# Side-chain changes at a nanobody interface with TsaE

The target is the tRNA threonylcarbamoyladenosine biosynthesis protein TsaE from Bacillota: MRTVRIRNERETGEFGRQLAEQLNPGDIVALVGDLGTGKTTLTRAIARGLGVTEPVTSPTFTIVKEYRSGRIPLFHFDVYRLKDGEELLETGAQEYFDAGGVCVIEWADQIAELLPDETKVIFISYGEQEGERICQCTF

The starting binder is a nanobody (VHH): EVQLVESGGGLVQPGRSLTLSCAASGSTFSLLAAGWYRQAPGKQRELVAAILNGNTAYADSVKGRFTISRDNAKNSIYLQMNSLRPEDTALYYCARYDSGSGGYSYWGQGTQVTVSS

Predicted structure:
Amino acid sequence: MRTVRIRNERETGEFGRQLAEQLNPGDIVALVGDLGTGKTTLTRAIARGLGVTEPVTSPTFTIVKEYRSGRIPLFHFDVYRLKDGEELLETGAQEYFDAGGVCVIEWADQIAELLPDETKVIFISYGEQEGERICQCTF
Amino acid sequence: EVQLVESGGGLVQPGRSLTLSCAASGSTFSLLAAGWYRQAPGKQRELVAAILNGNTAYADSVKGRFTISRDNAKNSIYLQMNSLRPEDTALYYCARYDSGSGGYSYWGQGTQVTVSS
Repeated sequence: MRTVRIRNERETGEFGRQLAEQLNPGDIVALVGDLGTGKTTLTRAIARGLGVTEPVTSPTFTIVKEYRSGRIPLFHFDVYRLKDGEELLETGAQEYFDAGGVCVIEWADQIAELLPDETKVIFISYGEQEGERICQCTF
Repeated sequence: EVQLVESGGGLVQPGRSLTLSCAASGSTFSLLAAGWYRQAPGKQRELVAAILNGNTAYADSVKGRFTISRDNAKNSIYLQMNSLRPEDTALYYCARYDSGSGGYSYWGQGTQVTVSS
């Protein structure tokens, strides 16, 4: 894991752009972190780095939302309300894993049993200073 | 009520090995998404190793020396720590990632690892 320290919103945007440059169709990005660590904020930064022009909001109730305005389709998941991977399978939303876009999954720990071995993982936590976040990335 | 109990800490010489254990008790909850953290005195808690189903990740300072593993039958995770160094001295915590707890991870009480000559 590499460690990236993010001090403010501008640095979040730069990090999201750099992450987006590393993403290819078929990639799955798992975001793991406690409530309030900024998973949705980082997702917005990634989406902007992919060239998404629509406002990006967490699909907590709808599970997944598609964004196709960028260079690669973005499938944004929020699985907070799901009990486990079996509930995701019941919705059929896991089909997006193979739909030729990039999946960004908030609360990915909730569906861990469905994540492929090549899943890109970002662990997000608070840093020592106010507003600081620490991202530990497997890629 | 879910409880995470760490064990296996102790005092060891540099270059030796320890295995830490973390058991989830009082629950059927899976440890598919869990990790080991450590905190040295006066320092911030840091993620050392994590497991997310078949995906494992390690801090750069421990990569190649530490191995996280899971035993589903015992509802436990382990941290095999090889080639221990004085800078590995810390209180080691087990954590379970779980949005079902209101969006916050469960934490154990910690087990002390001291690496000293």

The site spans a hydrophobic strand surface (target Val32, Val121 and Phe123), an acidic helical stretch (target Asp109 to Glu113) and a loop carrying target Asp34 and Leu35. Of the nanobody's binding loops, CDR1 meets the helix, CDR2 bridges helix and strands, and CDR3 reaches all three regions.

All structures and binding effects described here are computed, not measured. Numbering is sequential along each chain, and residues belong to the binder unless marked as the target's. Each candidate is compared with its parent, the best design so far.

## The helix and the loop edge

Changing Leu32 to Asn, Asn53 to Gly, Ser99 to Phe and Ser105 to Arg is predicted to impair binding. Phe99 reaches more of the target, but Asn32 and Gly53 retreat from the helix, and Arg105 lacks serine's hydrogen bonds to target Asp34. These losses may outweigh the added packing.

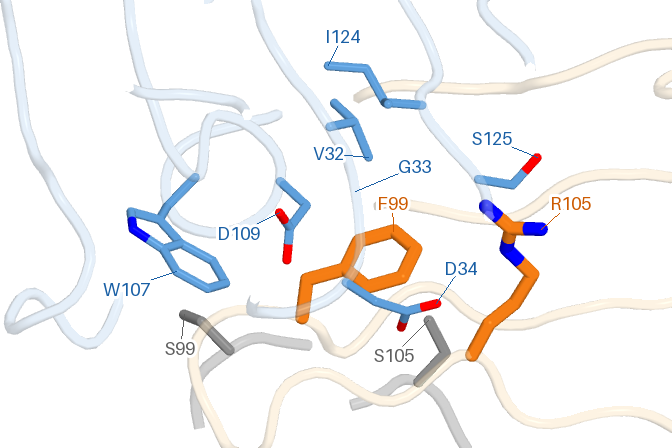
Ser99 to Phe and Ser105 to Arg near target Asp34, Trp107 and Asp109, with old side chains gray, new ones orange and target residues blue. Here and below, any dashes link polar atoms that lie close in one sampled model; the discussion ignores those that don't recur across predictions.

Ala59 to Met with Gly102 to Ile leaves predicted binding about the same, and the parent stays. The larger side chains only graze target Met1 and Tyr80, respectively, so they probably bury little extra surface.

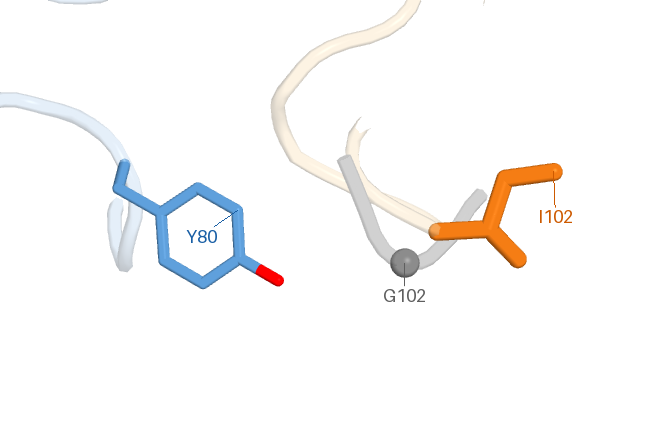
Gly102 to Ile beside target Tyr80.

## The hydrophobic strands and their rim

Tyr97 to Asn with Tyr104 to Arg, both in CDR3, is computed to be strongly unfavorable. The small, polar Asn97 scarcely reaches target Val32, Asp109 and Phe123, which the ring covers in the parent. Arg104 leaves target Asp34 and Leu35, and the binder shifts.

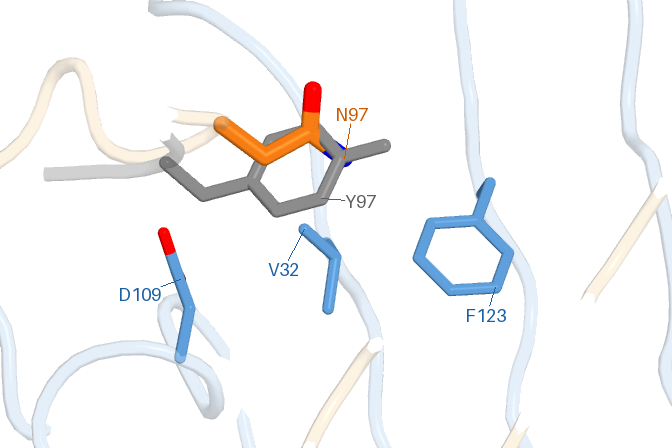
Tyr97 to Asn with target Val32, Asp109 and Phe123.

The CDR2 candidate with Leu52 to Tyr and Asn53 to Arg is expected to be a much weaker binder. It cannot be placed reliably on the target. In the parent, Leu52 nestles against target Ala112, Leu115 and Val121 while Asn53 hydrogen-bonds to the helix backbone, so bulkier residues may not fit.

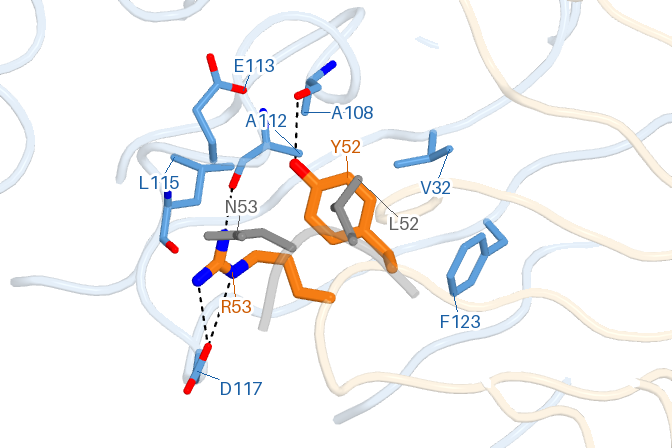
Leu52 to Tyr and Asn53 to Arg near target Ala112, Glu113 and Leu115.

Tyr97 to Trp with Tyr104 to Phe is predicted to diminish binding. Trp97 keeps contact with target Val32 but loses target Asp109 and Phe123, and Phe104 merely brushes target Asp34. Aromatic character alone appears insufficient to preserve the fit.

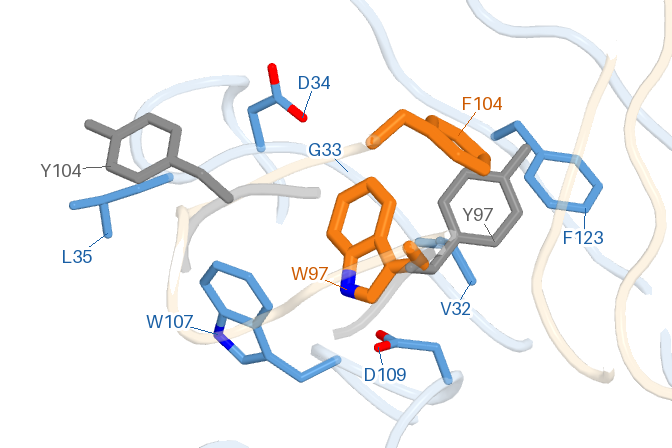
Tyr97 to Trp and Tyr104 to Phe near target Val32, Asp34, Leu35 and Phe123.

Ala33 to His in CDR1 with Asn55 to His in CDR2 is predicted to impair binding greatly. His33 gains a hydrogen bond to the backbone of target Asp109, and His55 adds packing against target Thr119 and Val121. These gains do not explain the result, though framework Leu47 does lose target Met1 and Phe123.

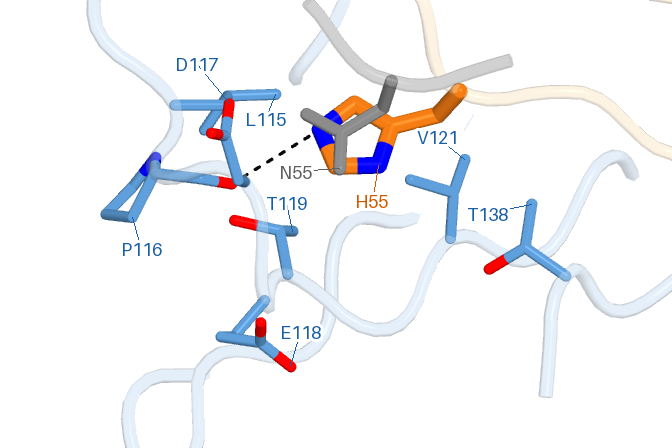
Asn55 to His among target Pro116, Asp117, Thr119 and Val121.

Combining Asn53 to Glu, Asn55 to Asp, Tyr97 to Arg and Tyr104 to Ile is computed to be highly unfavorable. No dependable complex emerges. Judging from the parent, the new carboxylates would approach target Glu113 and Asp117, and Arg97 would bring charge onto a largely hydrophobic patch.

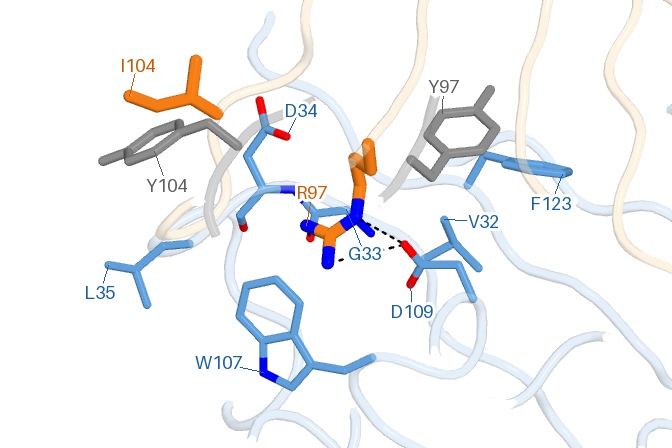
Tyr97 to Arg and Tyr104 to Ile near target Val32, Leu35 and Phe123.

## The CDR3 contact surface

Gly102 to Asp with Gly103 to Ala is expected to give a weaker binder. Neither new residue holds a target contact, and the backbone hydrogen bond from position 103 to target Leu35 disappears. Glycine's flexibility may be what allows that bond.

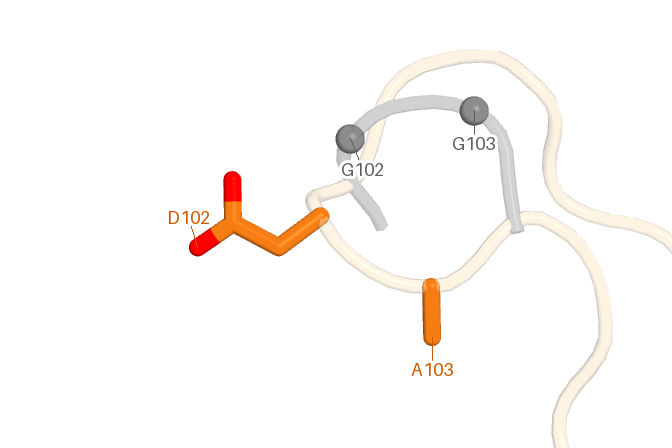
Gly102 to Asp and Gly103 to Ala, with the old binder laid onto the new pose.

Together, Leu52 to Ser, Tyr97 to Ala, Gly100 to Tyr and Gly103 to Val are predicted to diminish binding sharply. The binder's placement is uncertain. Shrinking residues 52 and 97 plausibly removes much of the hydrophobic contact, although the glycine replacements could also contribute.

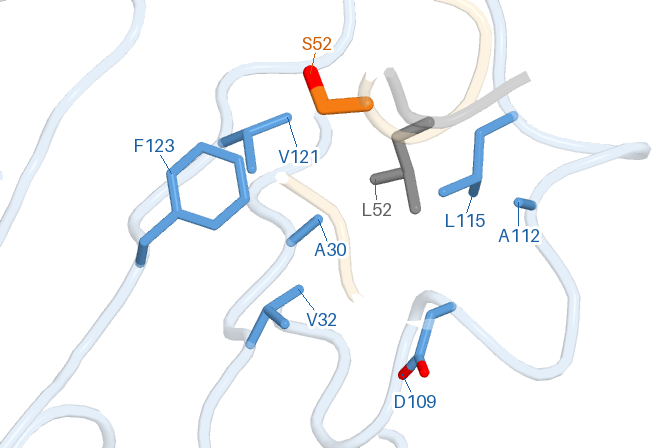
Leu52 to Ser with target Ala112, Leu115, Val121 and Phe123.

A candidate carrying Asn53 to Asp and Ser99 to Leu is expected to be a far weaker binder. With no reliable bound structure, the reasons are tentative: Asp53 could repel target Glu113, and Leu99 could crowd target Trp107 and Gln110.

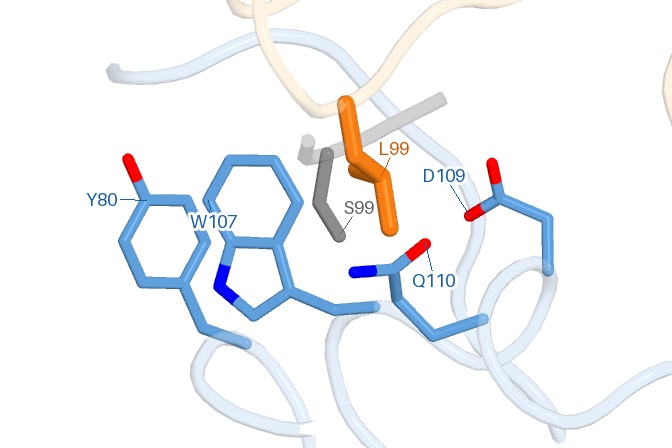
Ser99 to Leu near target Tyr80, Trp107, Asp109 and Gln110.

Asp98 to Ser with Ser99 to Ala is predicted to improve binding. Both positions gain backbone hydrogen bonds to target Asp109, and Ala99 retains the packing against target Trp107 and Gln110. Removing a negative charge may let CDR3 settle closer to the acidic helix. This candidate becomes the parent.

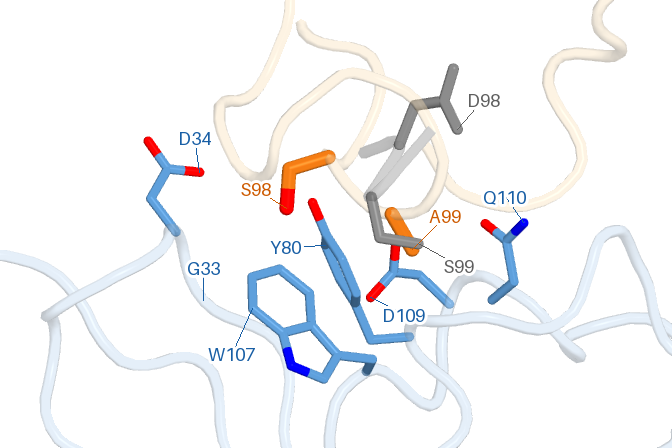
Asp98 to Ser and Ser99 to Ala near target Trp107, Asp109 and Gln110.

Tyr97 to Phe with Gly100 to Arg is predicted to boost binding, and both changes are carried forward. Phe97 keeps tyrosine's partners, suggesting that the hydroxyl is dispensable. Arg100 replaces glycine's backbone bond to target Gln110 with a side-chain bond and packing, and forms a salt bridge with target Glu113. The effects of the two changes cannot be separated.

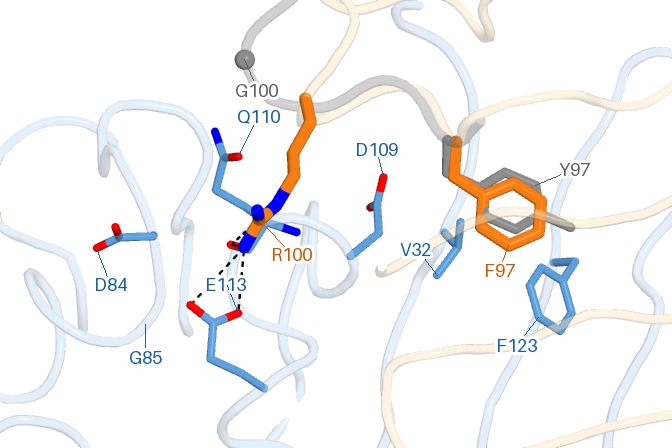
Tyr97 to Phe and Gly100 to Arg with target Val32, Gln110, Glu113 and Phe123.

On this parent, Ala99 to Tyr with Arg100 to Lys is computed to be strongly unfavorable. Position 99 loses its backbone bonds to target Asp109 and Gln110. Lys100 turns toward the backbone of target Tyr80 to Leu82, and the salt bridge is gone. The binder moves, perhaps to accommodate the large ring.

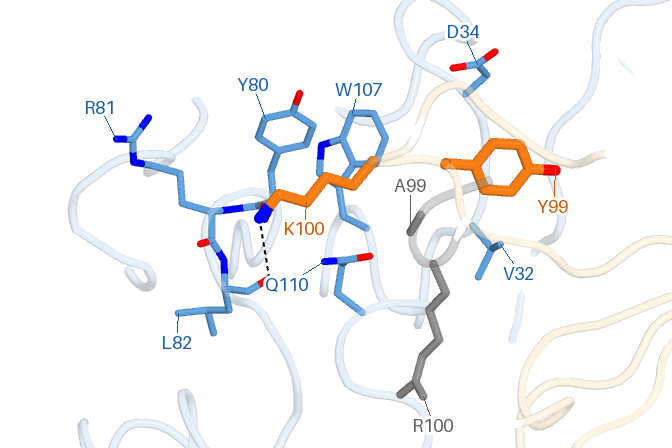
Ala99 to Tyr and Arg100 to Lys near target Tyr80, Trp107 and Gln110, with the old binder laid onto the new pose.

Ala50 to Met, Ser98 to His, Ala99 to Thr and Gly103 to Tyr are jointly predicted to impair binding. Met50 adds contact with target Val121, but His98 loses hydrogen bonds to target Gly33 and Asp109, and Tyr103 loses the bond to target Leu35. The binder shifts, consistent with looser anchoring of CDR3.

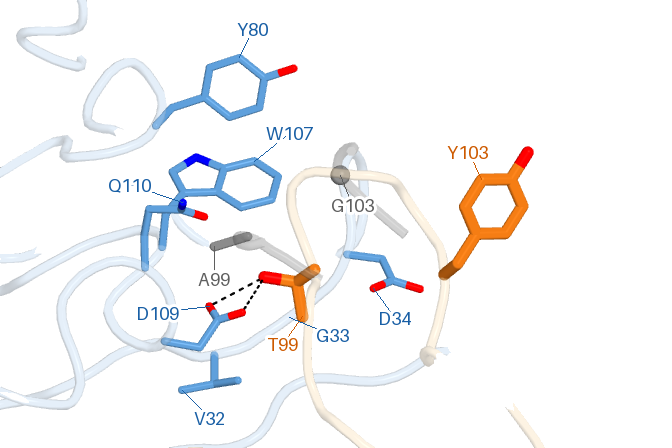
Ala99 to Thr and Gly103 to Tyr with target Gly33, Asp34, Trp107 and Asp109.

Phe97 to Trp, with the reversions Ser98 to Asp, Ala99 to Ser and Arg100 to Gly, is expected to yield a much weaker binder. Trp97 keeps the ring's partners in a displaced complex, but residues 98 and 100 give up their hydrogen bonds and the salt bridge. The return of negative charge near target Asp109 may contribute.

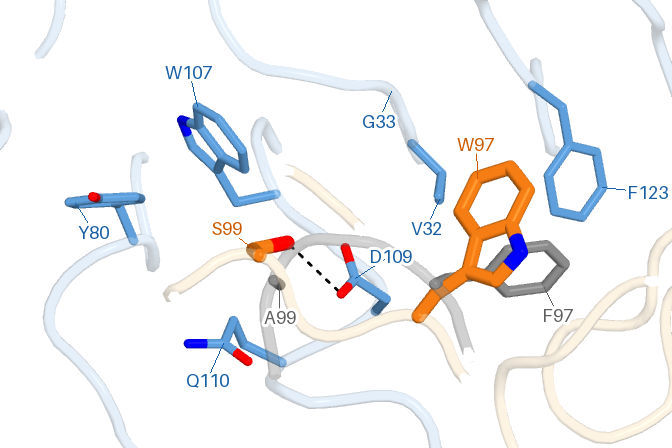
Phe97 to Trp and Ala99 to Ser near target Val32, Trp107, Asp109 and Phe123.

## CDR1, CDR2 and the interface periphery

The combination of Phe29 to Ser, Gly54 to Val, Arg100 to Gly and Ser101 to Asn is computed to be favorable and becomes the parent. Val54 gains contact with target Asp117, while residues 29 and 101 remain without a steady partner. Framework Gln44 gains a backbone bond to target Glu128, and Leu47 trades target Met1 and Phe123 for target Gln136. No single change can be credited, but the lost Arg100 salt bridge appears dispensable here.

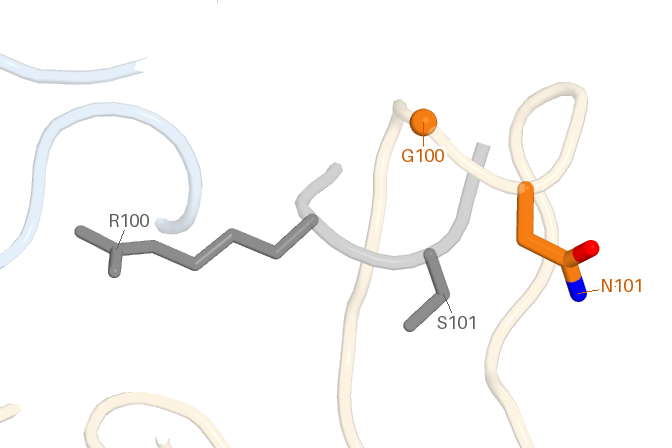
Arg100 to Gly and Ser101 to Asn, with the old binder laid onto the new pose.

Ala33 to Lys with Ala99 to Met is predicted to diminish binding severely. The bound arrangement is unresolved. In the parent, Ala33 lies against target Asp109 and Ala99 against target Tyr80, Trp107 and Gln110. Long side chains may lack room there, even when their charge is complementary.

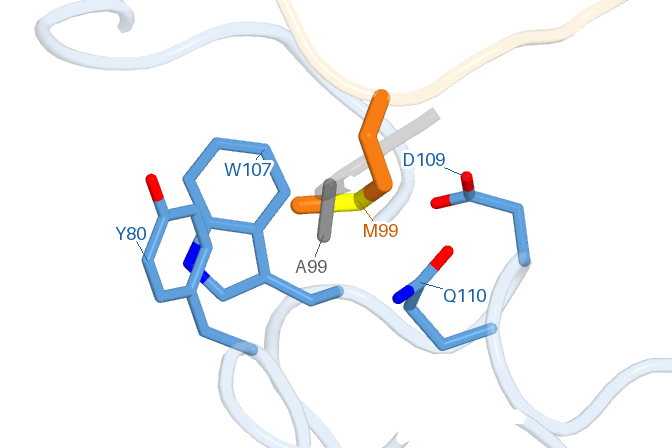
Ala99 to Met among target Tyr80, Trp107, Asp109 and Gln110.

In CDR2, Ala50 to Ile with Asn55 to Lys is computed to be very unfavorable. Both residues keep their partners, so their own contacts offer no explanation. Elsewhere, Leu52 loses target Phe123, Val54 loses target Asp117 and Gln44 loses its bond to target Glu128, which may reflect poorer seating.

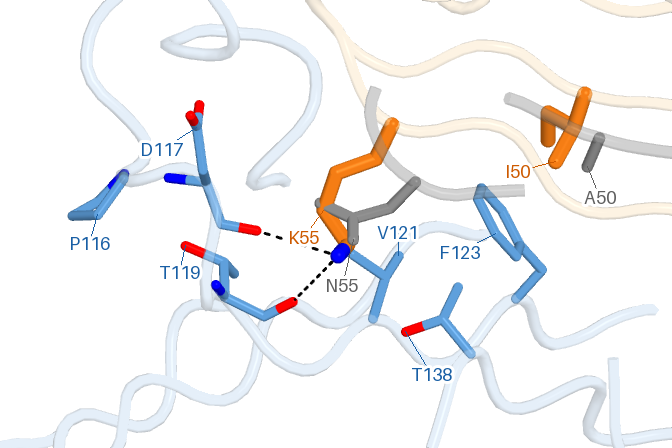
Ala50 to Ile and Asn55 to Lys near target Asp117, Val121, Phe123 and Thr138.

## The whole interface

The best design carries Phe29 to Ser, Gly54 to Val, Tyr97 to Phe, Asp98 to Ser, Ser99 to Ala and Ser101 to Asn. Its interface is modelled with confidence, and it is expected to be a much stronger binder than the starting nanobody.

Its sequence is: EVQLVESGGGLVQPGRSLTLSCAASGSTSSLLAAGWYRQAPGKQRELVAAILNVNTAYADSVKGRFTISRDNAKNSIYLQMNSLRPEDTALYYCARFSAGNGGYSYWGQGTQVTVSS

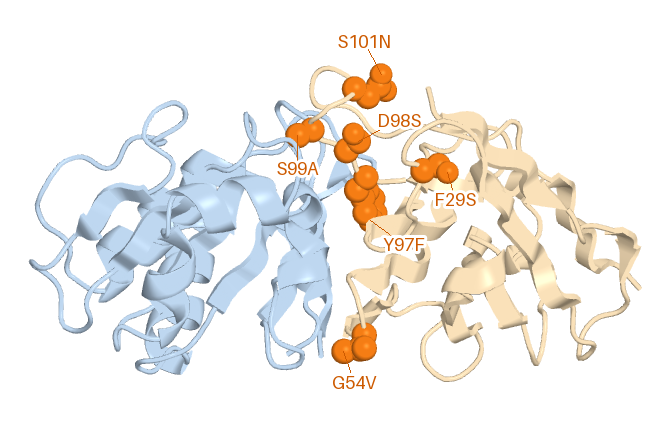
The final complex, with the target pale blue, the binder pale orange and side chains that differ from the start as orange spheres.

Because every candidate combines changes, preferences at single positions are inferences. On the target's hydrophobic strands, the predictions favor Leu52 and a Phe or Tyr ring at 97, with a small Ala50 alongside. Against the acidic helix they favor compact, neutral residues: Ala33, Ser98 and Ala99. Asn53 and Asn55 suit the exposed target backbone, while Gly103, Tyr104 and Ser105 hold the loop at target Asp34 and Leu35.

The predictions argue against added bulk at 33, 50, 99 or 103, charged residues at 53 or 55, aspartate at 98, and tryptophan or nonaromatic residues at 97. Overall, they favor snug hydrophobic packing and intact backbone hydrogen bonds over larger side chains or added positive charge.